# Designing an antibody against a type 1 pili tip component

An arginine shares a helix with two nearby glutamates, placing positive charge within a largely acidic site. The site belongs to a type 1 pili tip component from Motiliproteus, and the binder is an antibody Fv. Every structure and binding outcome here is computed, and none is measured.

Target sequence: MAETPIASMLRSWDHHTIEHLPKVIRKIPISKDDVAKLEALAEVYQLPTEDIIANLISNALREVEEKIPYVQGSKVVRIEEGDPIYEDAGLMPKYLKAKERLERKAG

Starting design: VH: EVQLEESGPELVRPGTSVKISCKASGYEFTTSTIGWVKQRPGHGFEWIGDINLLLGRITNNEKFRGKAILTADTSSSTAYMQLSSLTSEDSAVYFCARRLYYEKHYRYWGQGTSVTVSS VL: DIVLTQAAFSNPVTLGASASISCRSSKSLLDDDGDNLLYWYLQKPGQSPQLLIYQGSKLKSGAPDRFSGSGSGTDFTLRISRVEAEDVGVYYCAQTIERPYTFGGGTKLEIK

A model of the two together, with the target as the first chain:
């Protein structure tokens, strides 16, 4: 059976194998109920609350990126062995362009 | 025309590592997901994993976690698979295959790389 | 893991006759959009697999129109009308509804 993304994440918390990417600090409002859940998870898994939050955000963003739908546009951008390949008229190209621009700015 | 050219056959000893390359041409490399598939004589195909080059995402079959490491070099339009701690069970033909990032099926396959593990 | 079951051999066929190859899935391959994520590949002797049918019934561009796919959910059939000598090989079904992606064991087409 394939491991779901959430199960994989919890296994990384249990084994203390969370990927640690470079971080910046931002203030964000979080509901009191969510803070309690985050702090309880940090206590149970014996990880800093900040690491739990960061890892959840990274995993949620991975899921969001995988779920941005392709929307077949009207323009053919190439032909592959007789198959027209249409541009993506959805949000993925716009998202990637914005992400690339913002990554240059931060780096 | 889309082409995936894999590196040549490998004859290697148990306990070593091997790195197979898959060079892509005829399309924009970063619009693809490159998958890797193992075929042993008398066995069917086993999916090893894939790398989504648009997002930089790797997904492995749990059976191959720790065995196969997938990487890519966008500047050379080449995907790689490294197999470690080789045993006779790793002797197989390994295919790379390509799908568009939004597709669910491999459109094009490399010619296969034969790996033979013997002492 | 989803198991795809195929018979190892088709009945031998004469050139020009029809052949059918079945694939049964342990779990429905129908996605939320109503598409069957089932694919048919042909591997000719000494070659890599080539895609013939995608999403259960859609013919890949450039594939001969004597190939057709049918079925839904768990039971799928590849049909070959007017079998030709070049059709010799092993036919695999594959699924991508969930990871790990899996393949059937293959059905060898033999010509009499």

HC and LC mark residues of the heavy and light chains, numbered sequentially along each chain. Residues without either prefix belong to the target.

## Step 1

What does LC Pro100Gly do in CDR-L3?

Predicted affinity increases, and this design becomes the current lead. The proline rests against Ala2, whereas glycine makes no lasting contact. Framework HC Trp47 now meets Ala2 instead, and HC Arg57 gains a hydrogen bond to the Arg62 backbone and a salt bridge to Glu66. Removing the ring may give the target's N-terminus room to settle.

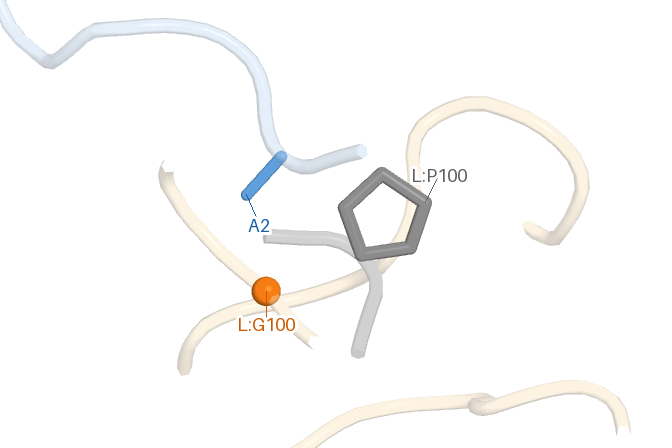
LC Pro100Gly beside Ala2, with the old side chain gray, the new one orange and target residues blue. Dashes in these pictures mark polar contacts in a single prediction; the text follows the consensus of the predictions, so the two can differ.

## Step 2

How does HC Tyr101Arg + LC Ser61Arg, in CDR-H3 and CDR-L2, fare?

The modelled interaction gets much weaker. Hydrogen bonds from HC Tyr101 to Asp88 and from LC Ser61 to Asp83 both become salt bridges. However, the binder moves on the target, losing the contacts of HC Trp47 with Ala2 and HC Leu55 with Glu65. The new charge pairs apparently cannot make up for that rearrangement, so both mutations are dropped.

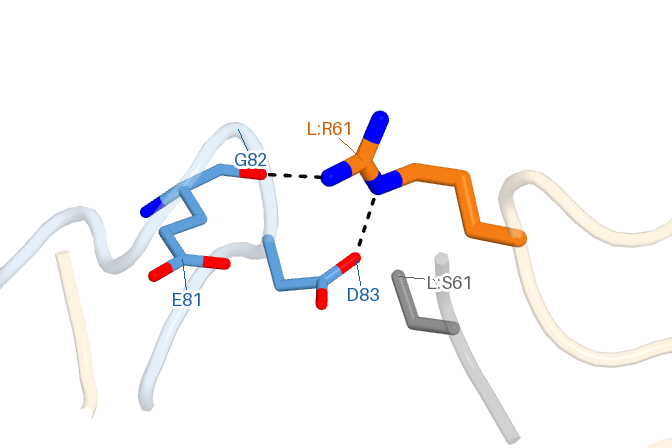
LC Ser61Arg with target Glu81, Gly82 and Asp83.

## Step 3

What follows from HC Thr31Glu + HC Arg57His, in CDR-H1 and CDR-H2?

Predicted affinity rises, and both mutations enter the current lead. HC Glu31 turns a hydrogen bond with Arg78 into a salt bridge. HC His57 replaces arginine's salt bridges to Glu65 and Glu66 with hydrogen bonds, while Arg62 gains hydrogen bonds to HC Thr59 and the HC Ile58 backbone. Mostly neutral histidine plausibly relieves repulsion with Arg62, though either mutation could supply the gain.

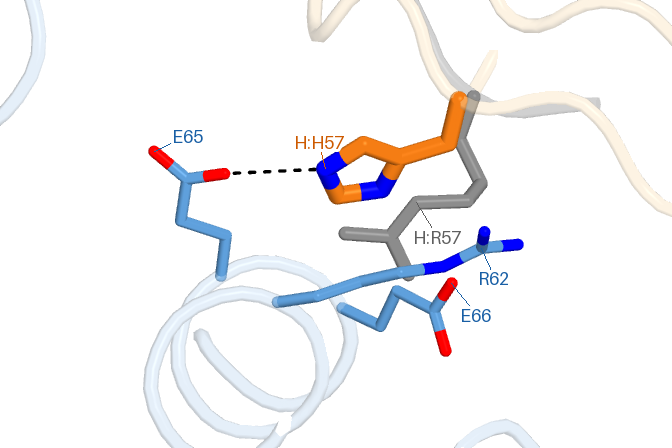
HC Arg57His with target Arg62, Glu65 and Glu66.

## Step 4

What about HC His57Ser + LC Lys60Arg, in CDR-H2 and CDR-L2?

Predicted affinity decreases, and the pair is discarded. Serine only grazes Arg62 and Glu66, probably being too short to reproduce histidine's packing and hydrogen bonds. LC Arg60 keeps lysine's charge but loses its salt bridge to Asp83. Either loss could matter.

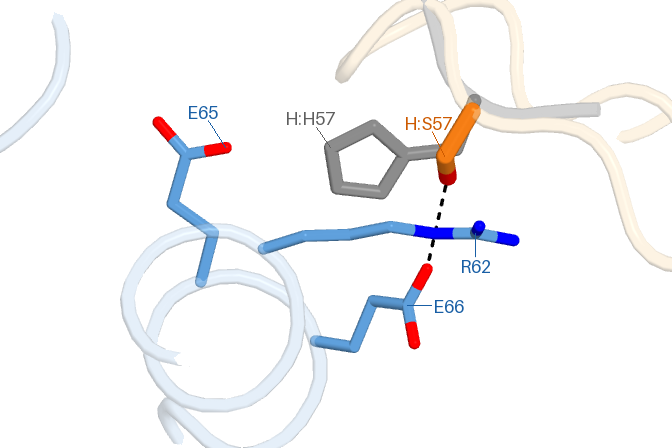
HC His57Ser with target Arg62, Glu65 and Glu66.

## Step 5

Does LC Gln95Leu, in CDR-L3, alter the prediction?

Predicted affinity is about the same, so the current lead stands. Glutamine merely brushes Met1, and leucine has no persistent contact. Nearby, LC Glu98 trades contact with Met1 for a salt bridge to Lys67. LC position 95 seems peripheral.

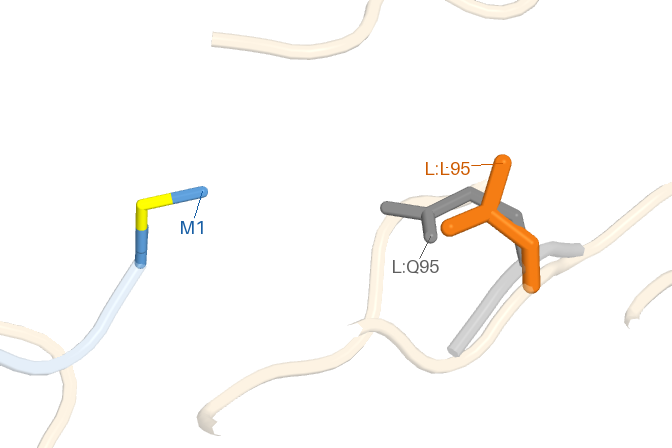
LC Gln95Leu with target Met1.

## Step 6

What happens with HC Tyr108Glu in CDR-H3?

The modelled interaction holds roughly steady, and the mutation is not kept. Tyrosine lies against Glu81 and hydrogen-bonds to the Glu80 backbone, whereas glutamate puts negative charge near both. LC Lys60 switches its salt bridge from Asp83 to Glu81, but the contacts do not fully explain why the swap is tolerated.

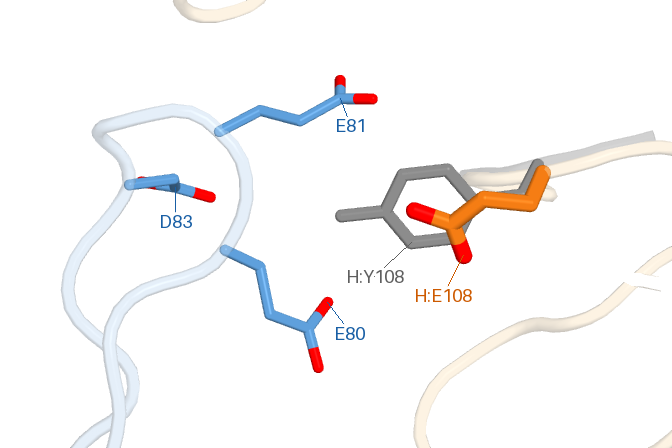
HC Tyr108Glu with target Glu80, Glu81 and Asp83.

## Step 7

How does the design respond to HC Arg98Tyr in CDR-H3?

There is little change in predicted affinity, and arginine stays. It forms a salt bridge with Glu80 but sits near the like charge of Arg78. Tyrosine touches and hydrogen-bonds to Glu80 without any charge, so lost attraction and relieved repulsion may cancel.

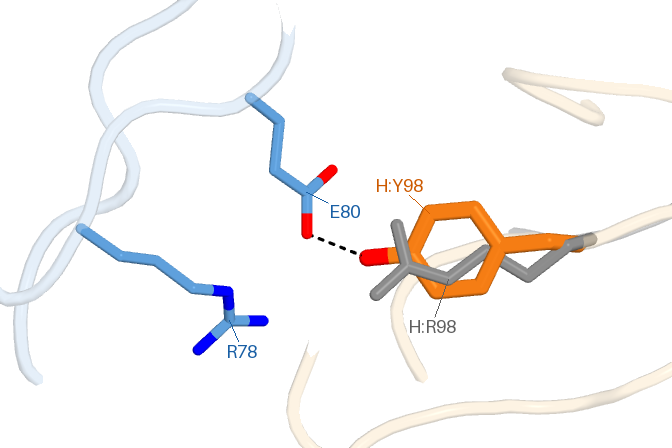
HC Arg98Tyr with target Arg78 and Glu80.

## Step 8

What comes of HC His57Asn + HC Ile58Thr, both in CDR-H2?

The modelled interaction weakens, and neither mutation is retained. Asparagine preserves contact with Arg62 and a hydrogen bond to Glu66 but no longer reaches Glu65. Arg62 also loses its hydrogen bonds to HC Thr59 and the backbone at HC position 58. Together, the mutations seem to loosen this loop's hold on the helix.

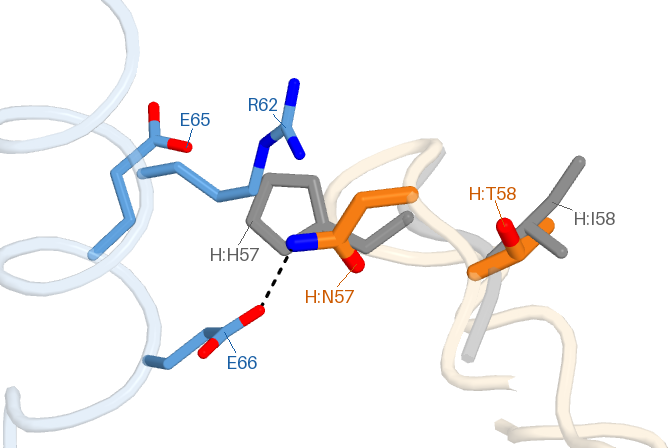
HC His57Asn + HC Ile58Thr with target Arg62, Glu65 and Glu66.

## Step 9

Where does HC Tyr102Ile + LC Arg99Ile, in CDR-H3 and CDR-L3, leave the design?

Predicted affinity falls, so the current lead is unchanged. HC Ile102 still touches Tyr70. LC Arg99 lies along Ala2, Thr4 and Pro5, hydrogen-bonds to the N-terminal backbone and forms a salt bridge with Glu66, but isoleucine retains only contact with Ala2. Losing that long, charged side chain is the likelier cause, although it is not tested alone.

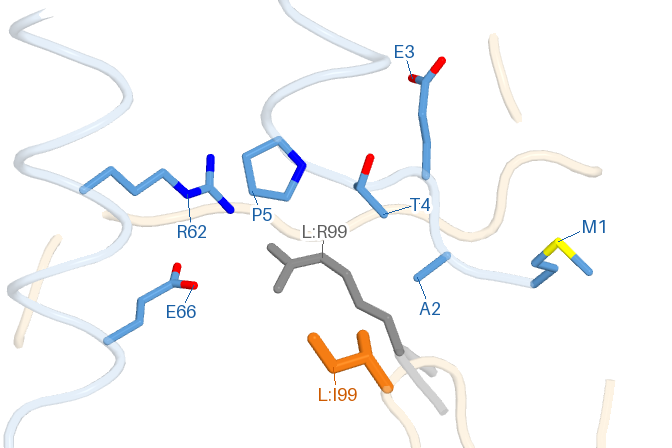
LC Arg99Ile with target Met1 through Pro5, Arg62 and Glu66.

## Step 10

What is the effect of HC Leu54Pro in CDR-H2?

Modelled binding is essentially unchanged, and leucine remains. Both side chains rest against Leu96, which HC Leu55 now reaches too, while HC His57 loses some contact with Glu66. Either nonpolar shape appears adequate for this hydrophobic patch.

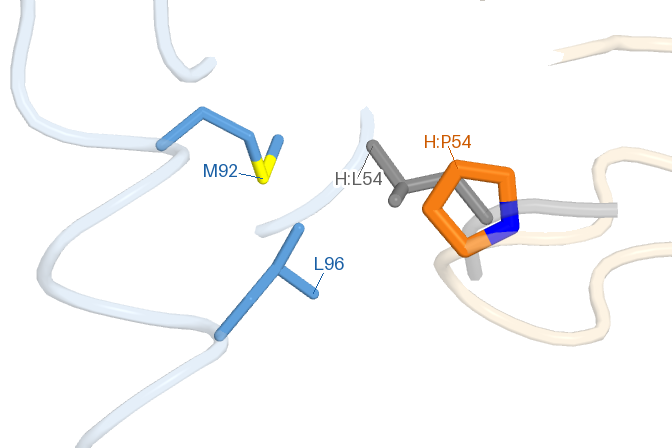
HC Leu54Pro with target Met92 and Leu96.

## Step 11

What results from HC Tyr101Arg + LC Arg99Lys, in CDR-H3 and CDR-L3?

Predicted affinity drops sharply, and both mutations are set aside. HC Arg101 forms a salt bridge with Asp88 but lacks tyrosine's contact with Met92. LC Lys99 keeps none of arginine's contacts, and the binder changes position. Step 2 shares HC Tyr101Arg and a similar outcome, which casts suspicion on that mutation without isolating it.

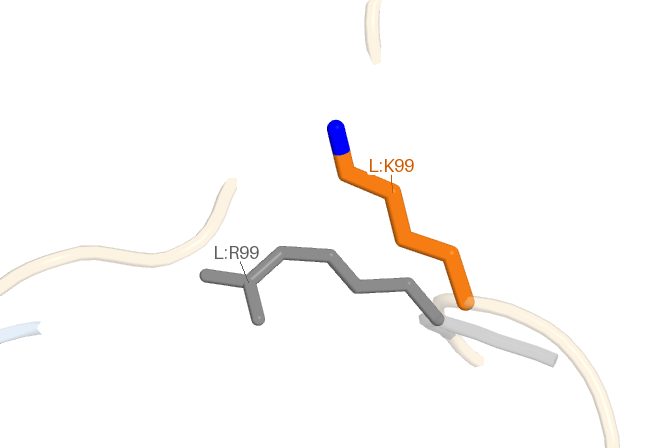
LC Arg99Lys, with the old binder superimposed on the new pose and no target residue near enough to draw.

## Step 12

How does HC Thr59Asp + LC Ser61His, in CDR-H2 and CDR-L2, compare?

The modelled interaction gets stronger, making this design the current lead. HC Asp59 replaces a hydrogen bond to Arg62 with a salt bridge, despite lying near Glu66. LC His61 keeps serine's hydrogen bond to the Gly82 backbone and lies against Gly82 and Asp83, though Asp83 loses its bonds to LC positions 60 and 61. Charge pairing and closer packing may both contribute.

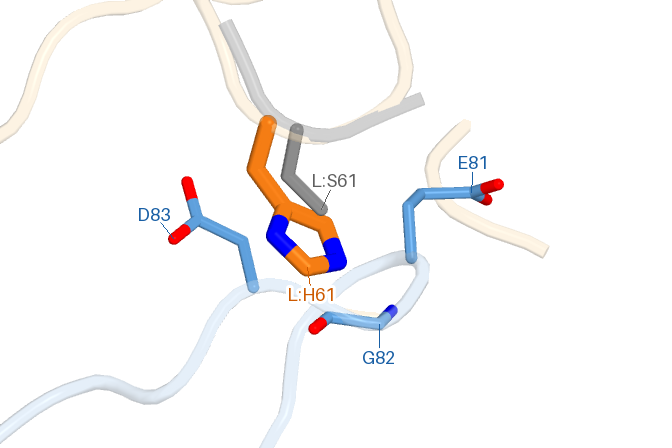
LC Ser61His with target Glu81, Gly82 and Asp83.

## Step 13

What does LC Asp32Ser bring to CDR-L1?

Predicted affinity hardly moves, and the mutation is left out. Neither side chain holds any contact with the target, which probably explains why removing the charge matters so little.

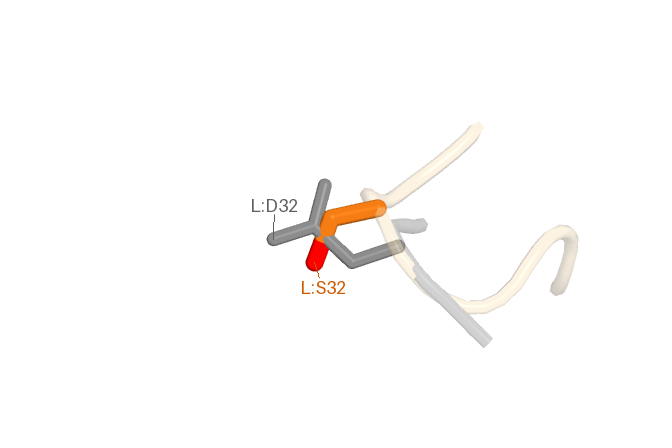
LC Asp32Ser, with no target residue near enough to draw.

## Step 14

What changes with HC Arg98Asn + HC Glu103Gln, both in CDR-H3?

The modelled interaction stays comparable, and the current lead is retained. Asparagine gives up both the salt bridge to Glu80 and the unfavorable proximity to Arg78. HC Arg107 picks up Glu80, perhaps compensating. HC position 103 has no lasting target contact in either form.

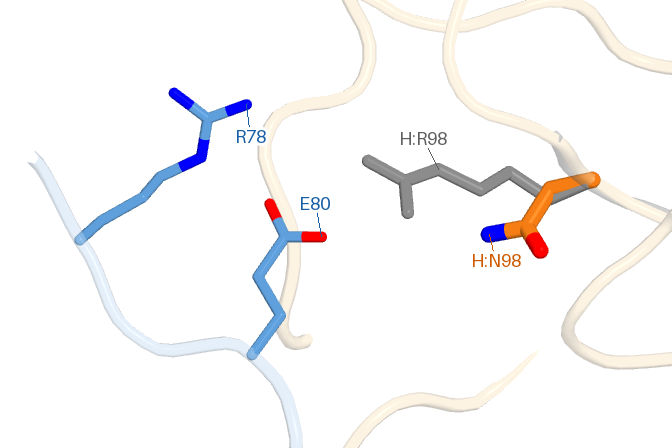
HC Arg98Asn with target Arg78 and Glu80.

## Step 15

How does LC Gly100Arg, in CDR-L3, turn out?

Predicted affinity decreases, so glycine stays. Where glycine only skims Met1, arginine touches Ala2 and hydrogen-bonds to the Glu3 backbone. Yet HC Trp47 and LC Arg99 both lose Ala2. Like the original proline, arginine seems to get in the way of more useful contacts.

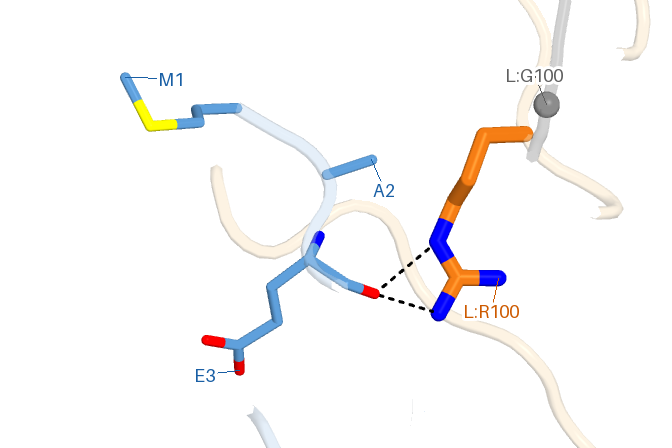
LC Gly100Arg with target Met1, Ala2 and Glu3.

## The resulting design

The best design comes from step 12 and carries HC Thr31Glu + HC Arg57His + HC Thr59Asp + LC Ser61His + LC Pro100Gly. Its predicted affinity is far higher than that of the starting design, and its interface is modelled with confidence.

Final design: VH: EVQLEESGPELVRPGTSVKISCKASGYEFTESTIGWVKQRPGHGFEWIGDINLLLGHIDNNEKFRGKAILTADTSSSTAYMQLSSLTSEDSAVYFCARRLYYEKHYRYWGQGTSVTVSS VL: DIVLTQAAFSNPVTLGASASISCRSSKSLLDDDGDNLLYWYLQKPGQSPQLLIYQGSKLKHGAPDRFSGSGSGTDFTLRISRVEAEDVGVYYCAQTIERGYTFGGGTKLEIK

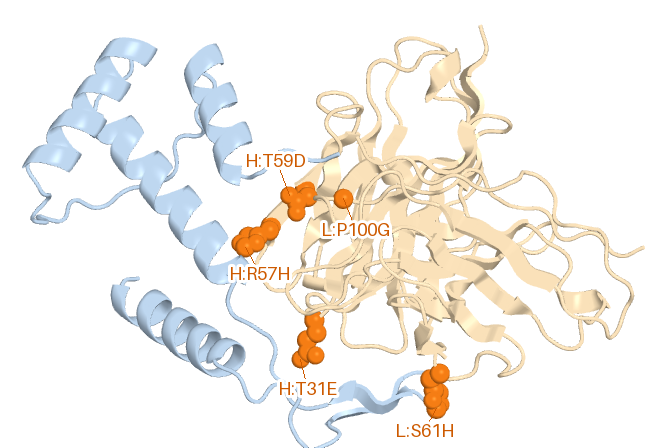
The final complex, with the target pale blue, the binder pale orange and side chains that differ from the start as orange spheres.

## What this target wants

The predictions favor acidic partners for the target's arginines, HC Glu31 for Arg78 and HC Asp59 for Arg62. They also favor histidines at HC 57, beside Arg62 and Glu65, and at LC 61, against Gly82 and Asp83. These gains come in pairs, so individual credit is uncertain.

At the target's N-terminus, the models prefer glycine at LC 100, leaving Ala2 available to HC Trp47 and LC Arg99, which also reaches Glu66. Elsewhere, they support keeping HC Tyr101 against Asp88 and Met92, and nonpolar residues at HC 54 and 55 against Leu96 and Met92. HC 98 and 108 and LC 32 and 95 tolerate the substitutions tried.

The predictions argue against proline or arginine at LC 100 and, less conclusively, against serine or asparagine at HC 57, replacing LC Arg99, or arginine at HC 101. Even on this acidic surface, an added salt bridge can accompany weaker predicted binding when the surrounding fit is disturbed.